# Nanobody edits against a PilZ domain protein

The target was a PilZ domain-containing protein, or possibly one domain of it, from an unclassified Candidatus Omnitrophota bacterium. Its site spanned a helix, several strands and adjoining loops.

Target sequence: MWSGINRRKFPRASYPCVLSVKRKDQQDTLSTQTENIGLGGICVILPRDLGIFAPVEIRLDLLDGQPVIECDGTVAWVIASKEDKKSESFDTGLEFTNLKRKDAIRINSIIEKIIDTQ

Starting nanobody: QVQLQESGGGLVQAGGSLRLSCAVSGSRSFFLSTDWYRQAPGKQRELVASLTLDDTIKYADSVKGRFTITRDNAKNTVYLQMNSLKPEDTAVYYCHAKEYGKFGGGDKYDYWGQGTQVTVSS

The two are predicted to dock like this:
Amino acid sequence: MWSGINRRKFPRASYPCVLSVKRKDQQDTLSTQTENIGLGGICVILPRDLGIFAPVEIRLDLLDGQPVIECDGTVAWVIASKEDKKSESFDTGLEFTNLKRKDAIRINSIIEKIIDTQ
Amino acid sequence: QVQLQESGGGLVQAGGSLRLSCAVSGSRSFFLSTDWYRQAPGKQRELVASLTLDDTIKYADSVKGRFTITRDNAKNTVYLQMNSLKPEDTAVYYCHAKEYGKFGGGDKYDYWGQGTQVTVSS
Repeated sequence: MWSGINRRKFPRASYPCVLSVKRKDQQDTLSTQTENIGLGGICVILPRDLGIFAPVEIRLDLLDGQPVIECDGTVAWVIASKEDKKSESFDTGLEFTNLKRKDAIRINSIIEKIIDTQ
Repeated sequence: QVQLQESGGGLVQAGGSLRLSCAVSGSRSFFLSTDWYRQAPGKQRELVASLTLDDTIKYADSVKGRFTITRDNAKNTVYLQMNSLKPEDTAVYYCHAKEYGKFGGGDKYDYWGQGTQVTVSS
């Protein structure tokens, strides 16, 4: 007897946002959907290791029709994994360092929608 | 590390007023709520007033019209103005902050101050 589908870390409904992140000392920008979002930071899966404690620039699109949120951050953790493939992915936590209060209120609105659909 | 420090408690006669302060240190994150609770001897801790990130306020029925919760963002401080105090308001008052996981998810964090005694004499 085969088990069910196991393709998501969060099988419950989510409200994905789009995140762009760049190390402050580099030019390359990585973009992806968020895995999770809180008032203190964001979880994403990235194709490369940004380096723990690295300072970053975060651009968060909540897909709510309002302007992109821009905030400084730091890499709080990086966990490398291989998903049955030769390629690596990096579960990455990004901590906000100067999030504005008005942006926090917008993020909290998204968090409350996520809680309501679970 | 997050610390909540209450001040402003004391002894006051019935009908008097006190202003409690809760200073927050050790965090630059935003809380979902910052609240006041109280606990009288032999009773369970009860919510008195709640102030959410979006400025929504709730009061216990027993204090509505007499107590006011406010926030000073520049000072990182939440206040409880207590007017028309009654002997039944006698309790230890605790500052509380709530956070649902810094990075989201299911983790729940509650932070508590050490409490400040309010005693209302008749």

All structures and binding effects here were computed, not measured. Numbering is sequential along each chain, with no antibody scheme. Each variant was compared with the parent, the best design up to that point.

## F to N at position 103

Binding was predicted to fall sharply with F to N at position 103. In the parent, this CDR3 ring lay against target G41, I42, C43, A76, W77 and G93 to E95. The variant could not be placed reliably, suggesting that a small amide cannot cover this largely nonpolar patch.

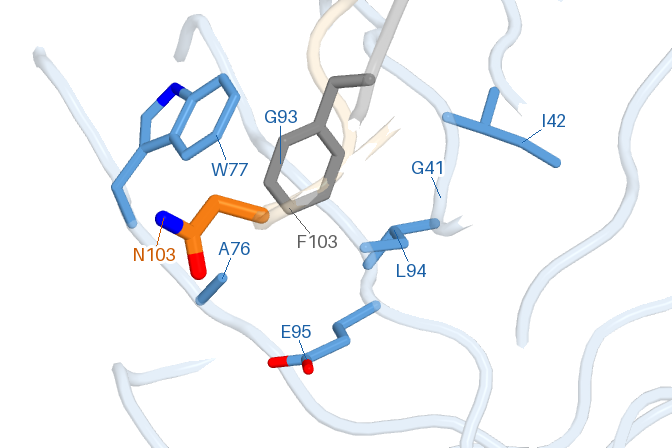
F to N at position 103, overlaid on the parent's pose near target I42, A76 and W77, with the old side chain gray, the new orange and target residues blue. Here and below, any dashes link polar atoms that lie close in one sampled model; only those that persist from model to model count as bonds in the text.

## G to L at position 104

G to L at position 104 rendered the binder neither more nor less potent in the prediction. Glycine had grazed target N36 to G38. Leucine reached I114 and I115, and its backbone hydrogen-bonded to N36 and I37. Binder F103, however, lost target G93 and E95, possibly cancelling the gain.

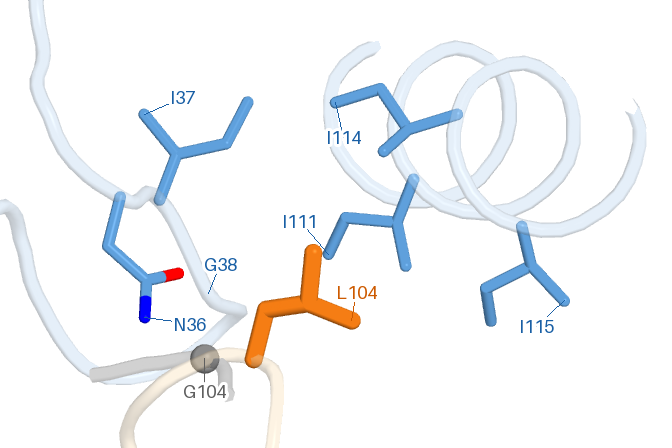
G to L at position 104, with target N36, I37, I114 and I115.

## L to I at position 32

With L to I at position 32, predicted binding improved, and the edit was kept. This CDR1 leucine had brushed target L39 and N108, while isoleucine made no consistent contact. The benefit may have been indirect, since binder L53 and R71 now packed against target R101.

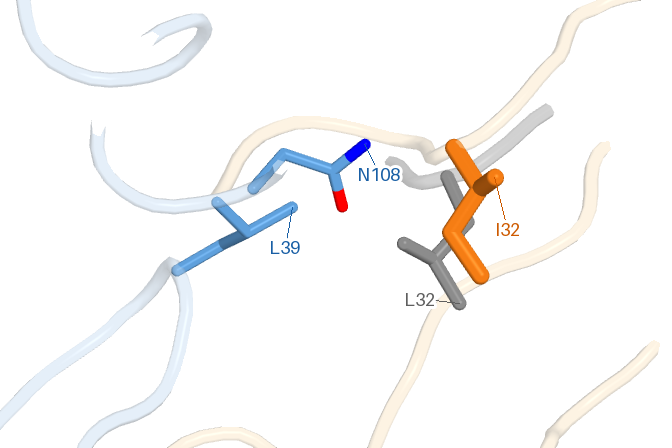
L to I at position 32, with target L39 and N108.

## Y to R at position 100

Y to R at position 100 helped modelled binding and was carried forward. The CDR3 tyrosine had rested on target I111 and I115. Arginine lay along L39 and I111, hydrogen-bonded to N108 and formed a salt bridge with E112. Its long stem and charged tip appeared to suit this mixed surface.

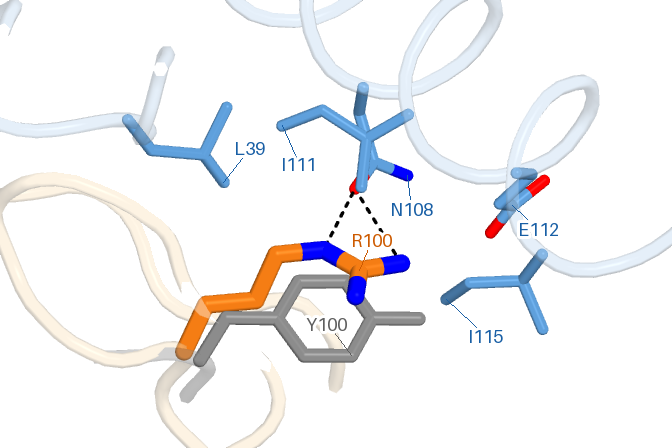
Y to R at position 100, with target L39, N108, I111 and E112.

## R to P at position 100

R to P at position 100 tended to worsen predicted binding greatly. Proline kept target L39, which binder L53 also touched, but lost I111, N108 and E112. It probably lacked the necessary reach and polar tip, and may have constrained the loop.

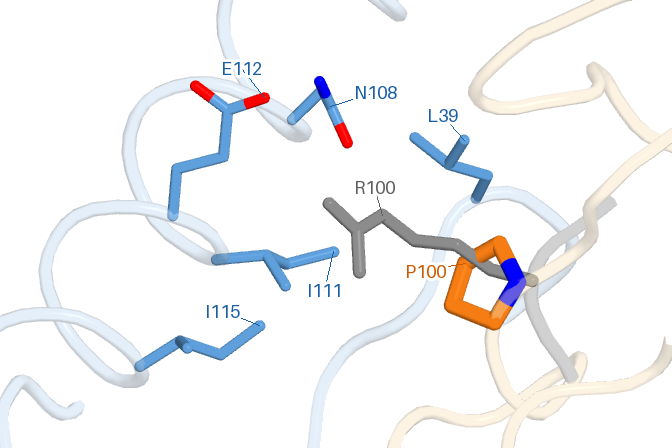
R to P at position 100, with target L39, N108, I111 and E112.

## F to Y at position 30

Computed binding stayed put with F to Y at position 30. Both CDR1 rings sat against target L99, K100, R101 and A104. Tyrosine added hydrogen bonds to the L99 and R101 backbone, and binder D54 met target I105. The new bonds may only have repaid the cost of taking a hydroxyl out of water.

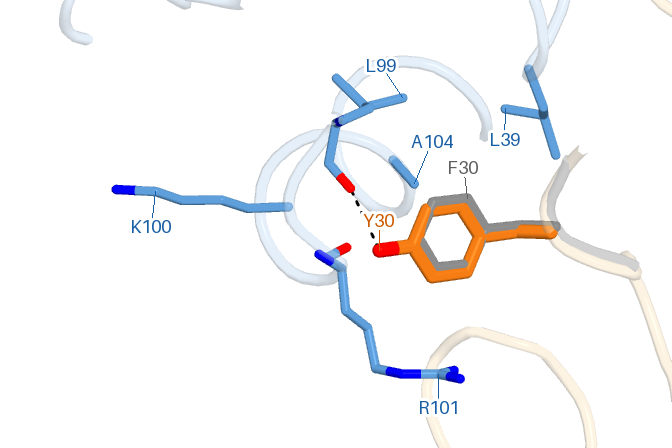
F to Y at position 30, with target L99, K100, R101 and A104.

## L to Y at position 53

L to Y at position 53 rendered the binder far less potent in the model. The CDR2 leucine had nestled against target helix residues R101, A104, I105 and N108. No dependable pose emerged for tyrosine, whose ring was perhaps too large there.

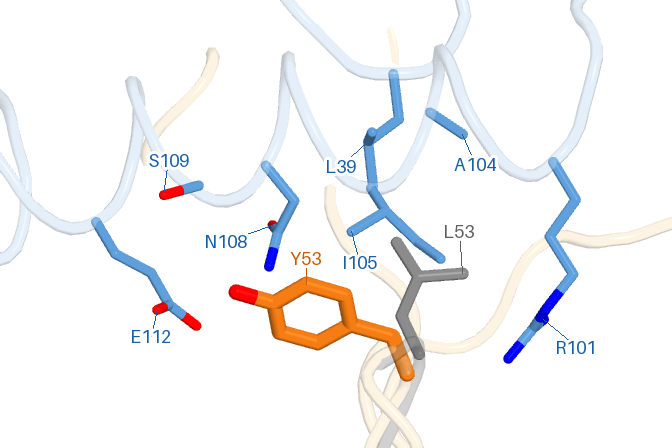
L to Y at position 53, with target R101, A104, I105 and N108.

## G to S at position 104

With G to S at position 104, binding was expected to improve, and serine joined the parent. Where glycine had only skimmed the target, serine hydrogen-bonded to N36, and binder G105 gained a backbone hydrogen bond with target I37. The edit plausibly steadied CDR3 against this edge of the site.

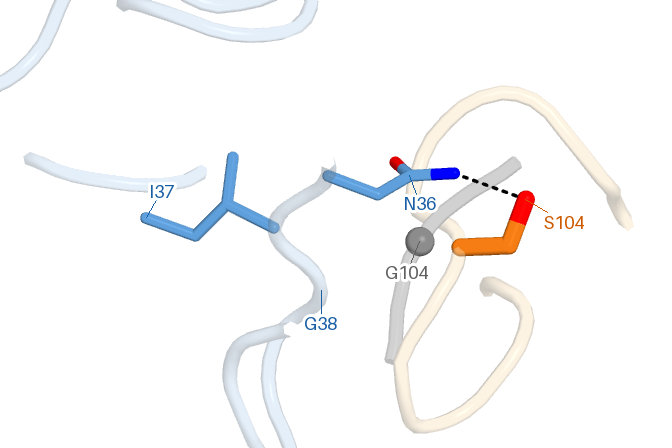
G to S at position 104, with target N36, I37 and G38.

## G to P at position 105

G to P at position 105 hurt predicted binding. Proline has no backbone NH, and it traded glycine's bond to target I37 for packing on N36, I37, I111 and I115. Binder F103 gained a backbone bond to N36, but S104 lost its bond there, and K102 lost its backbone pairing with target G40 and G41. The rigid ring seemed to displace the loop.

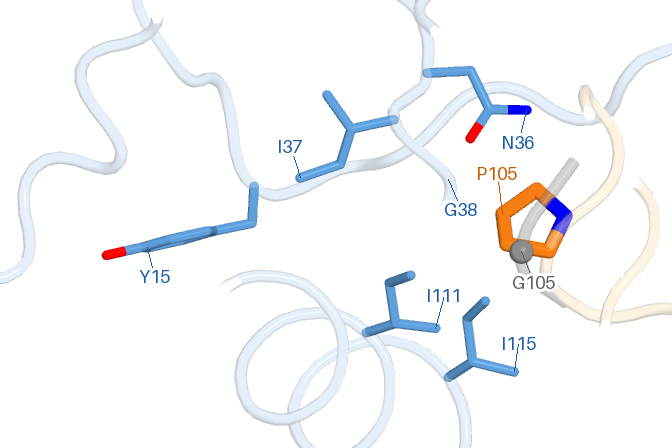
G to P at position 105, with target N36, I37, I111 and I115.

## S to Y at position 104

S to Y at position 104 tended to leave modelled binding alone, so serine stayed. Tyrosine exchanged the hydrogen bond to target N36 for packing against F10, N36 and C43, apparently an even trade.

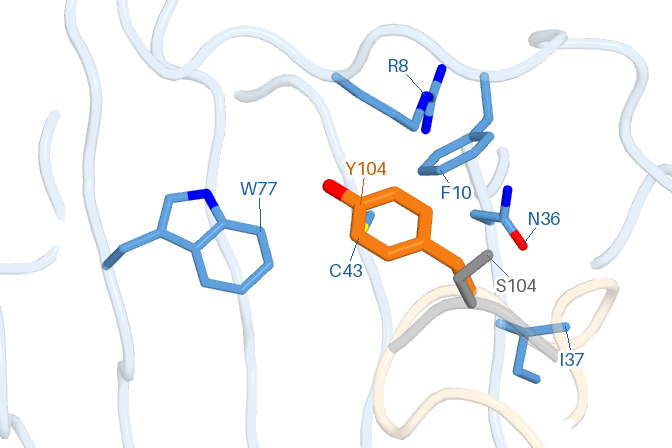
S to Y at position 104, with target F10, N36 and C43.

## F to V at position 30

Predicted binding dropped steeply with F to V at position 30. The ring had covered target L99, R101 and A104, whereas valine touched only L39. Binder L53 also lost its packing on R101, and N73 its hydrogen bond to it, suggesting that the ring supported neighbouring contacts.

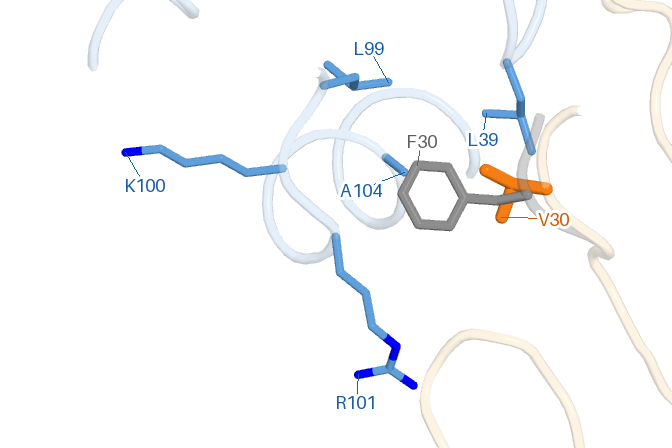
F to V at position 30, with target L39, L99, R101 and A104.

## S to R at position 104

S to R at position 104 left the binder about as potent as its parent in the prediction. Arginine gave up serine's hydrogen bond to target N36, lay against F10 and N36, and bonded to the P11 backbone. The position evidently had room for long side chains.

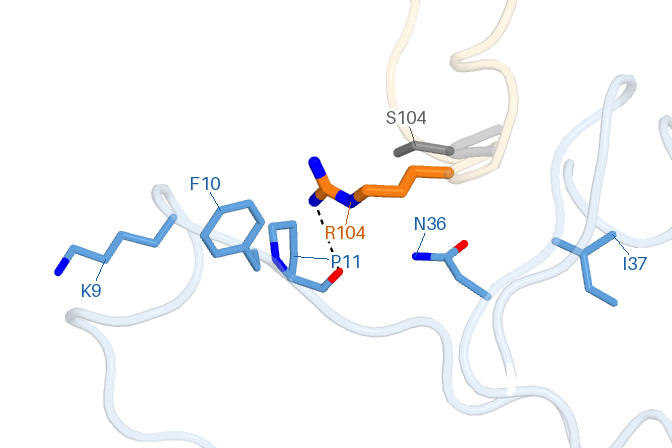
S to R at position 104, with target F10, P11 and N36.

## R to M at position 100

With R to M at position 100, computed binding weakened greatly. Methionine retained target L39 but lost arginine's packing on I111 and hydrogen bond to N108. Length alone seemed insufficient without a polar tip.

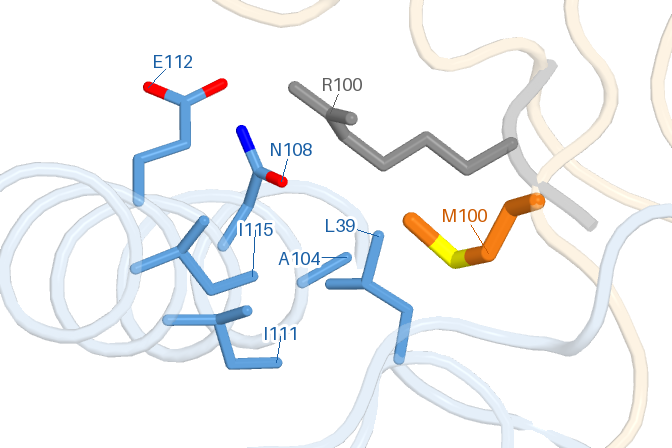
R to M at position 100, with target L39, N108 and I111.

## F to I at position 30

F to I at position 30 hurt modelled binding. Like valine, isoleucine met target L39 instead of L99, R101 and A104, and binder L53 no longer packed on R101. A branched chain apparently could not stand in for the flat ring.

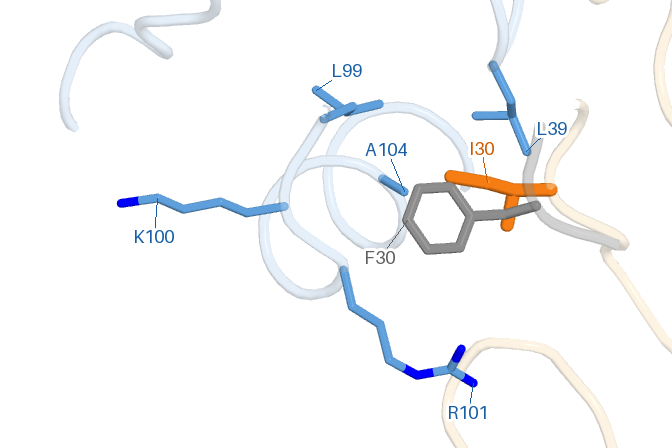
F to I at position 30, with target L39, L99, R101 and A104.

## I to Q at position 32

I to Q at position 32 tended to worsen predicted binding severely. Isoleucine had at most glanced off target L39 and N108, yet the variant had no trustworthy pose. The contacts did not explain this; a nonpolar residue may help shape the binder here.

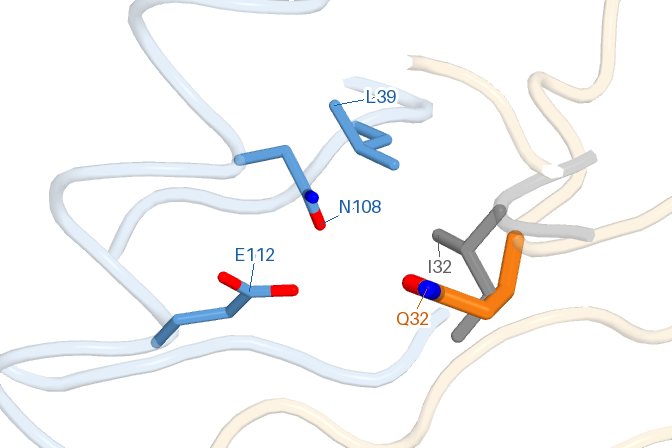
I to Q at position 32, with target L39, N108 and E112.

## F to L at position 30

Expected binding went far down with F to L at position 30. Phenylalanine had packed on target L99, R101 and A104, but the leucine variant's placement was uncertain. Hydrophobicity alone again seemed inadequate.

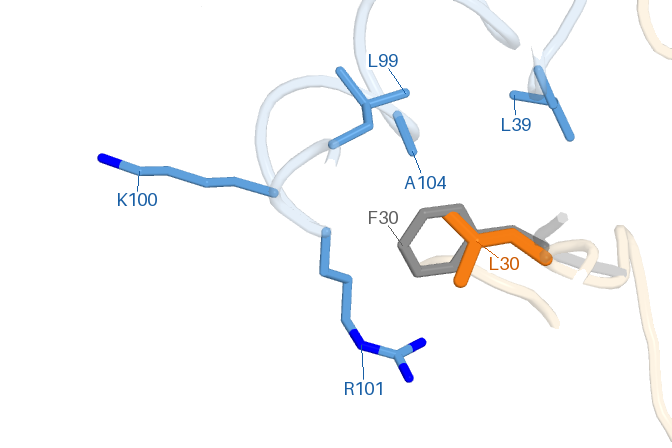
F to L at position 30, with target L99, R101 and A104.

## The best design and what the target favored

The best design combined L to I at position 32, Y to R at position 100 and G to S at position 104. It was predicted to bind far better than the starting nanobody, with a confidently modelled interface.

Final sequence: QVQLQESGGGLVQAGGSLRLSCAVSGSRSFFISTDWYRQAPGKQRELVASLTLDDTIKYADSVKGRFTITRDNAKNTVYLQMNSLKPEDTAVYYCHAKERGKFSGGDKYDYWGQGTQVTVSS

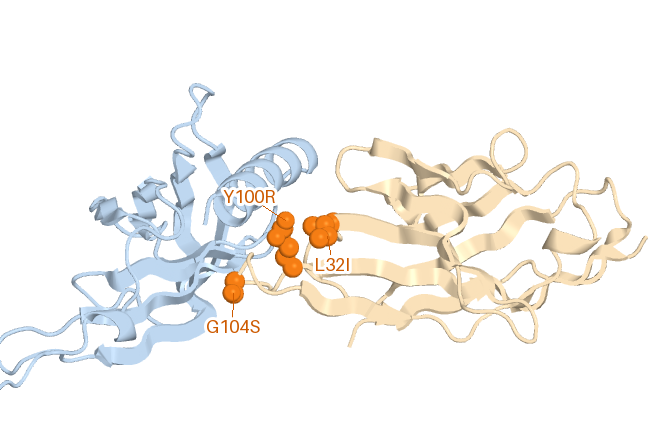
The whole final complex, with the target pale blue, the binder pale orange and side chains differing from the start as orange spheres.

Along the target helix, the predictions favored an aromatic ring at binder position 30, against L99, R101 and A104, and leucine over tyrosine at 53. They favored arginine at 100, spanning target L39, I111 and N108; its E112 salt bridge did not persist in the final model. Isoleucine was preferred at 32 despite little direct contact.

On the strands, the models favored phenylalanine at binder 103, beside K102, which paired with the backbone of target G40 and G41 and salt-bridged to E95. At 104, serine beat glycine, and tyrosine or arginine did about as well as serine. Glycine at 105 preserved the backbone bond to target I37.

The predictions argued against aliphatic residues at 30, glutamine at 32, tyrosine at 53, methionine at 100, asparagine at 103, and proline at 100 or 105.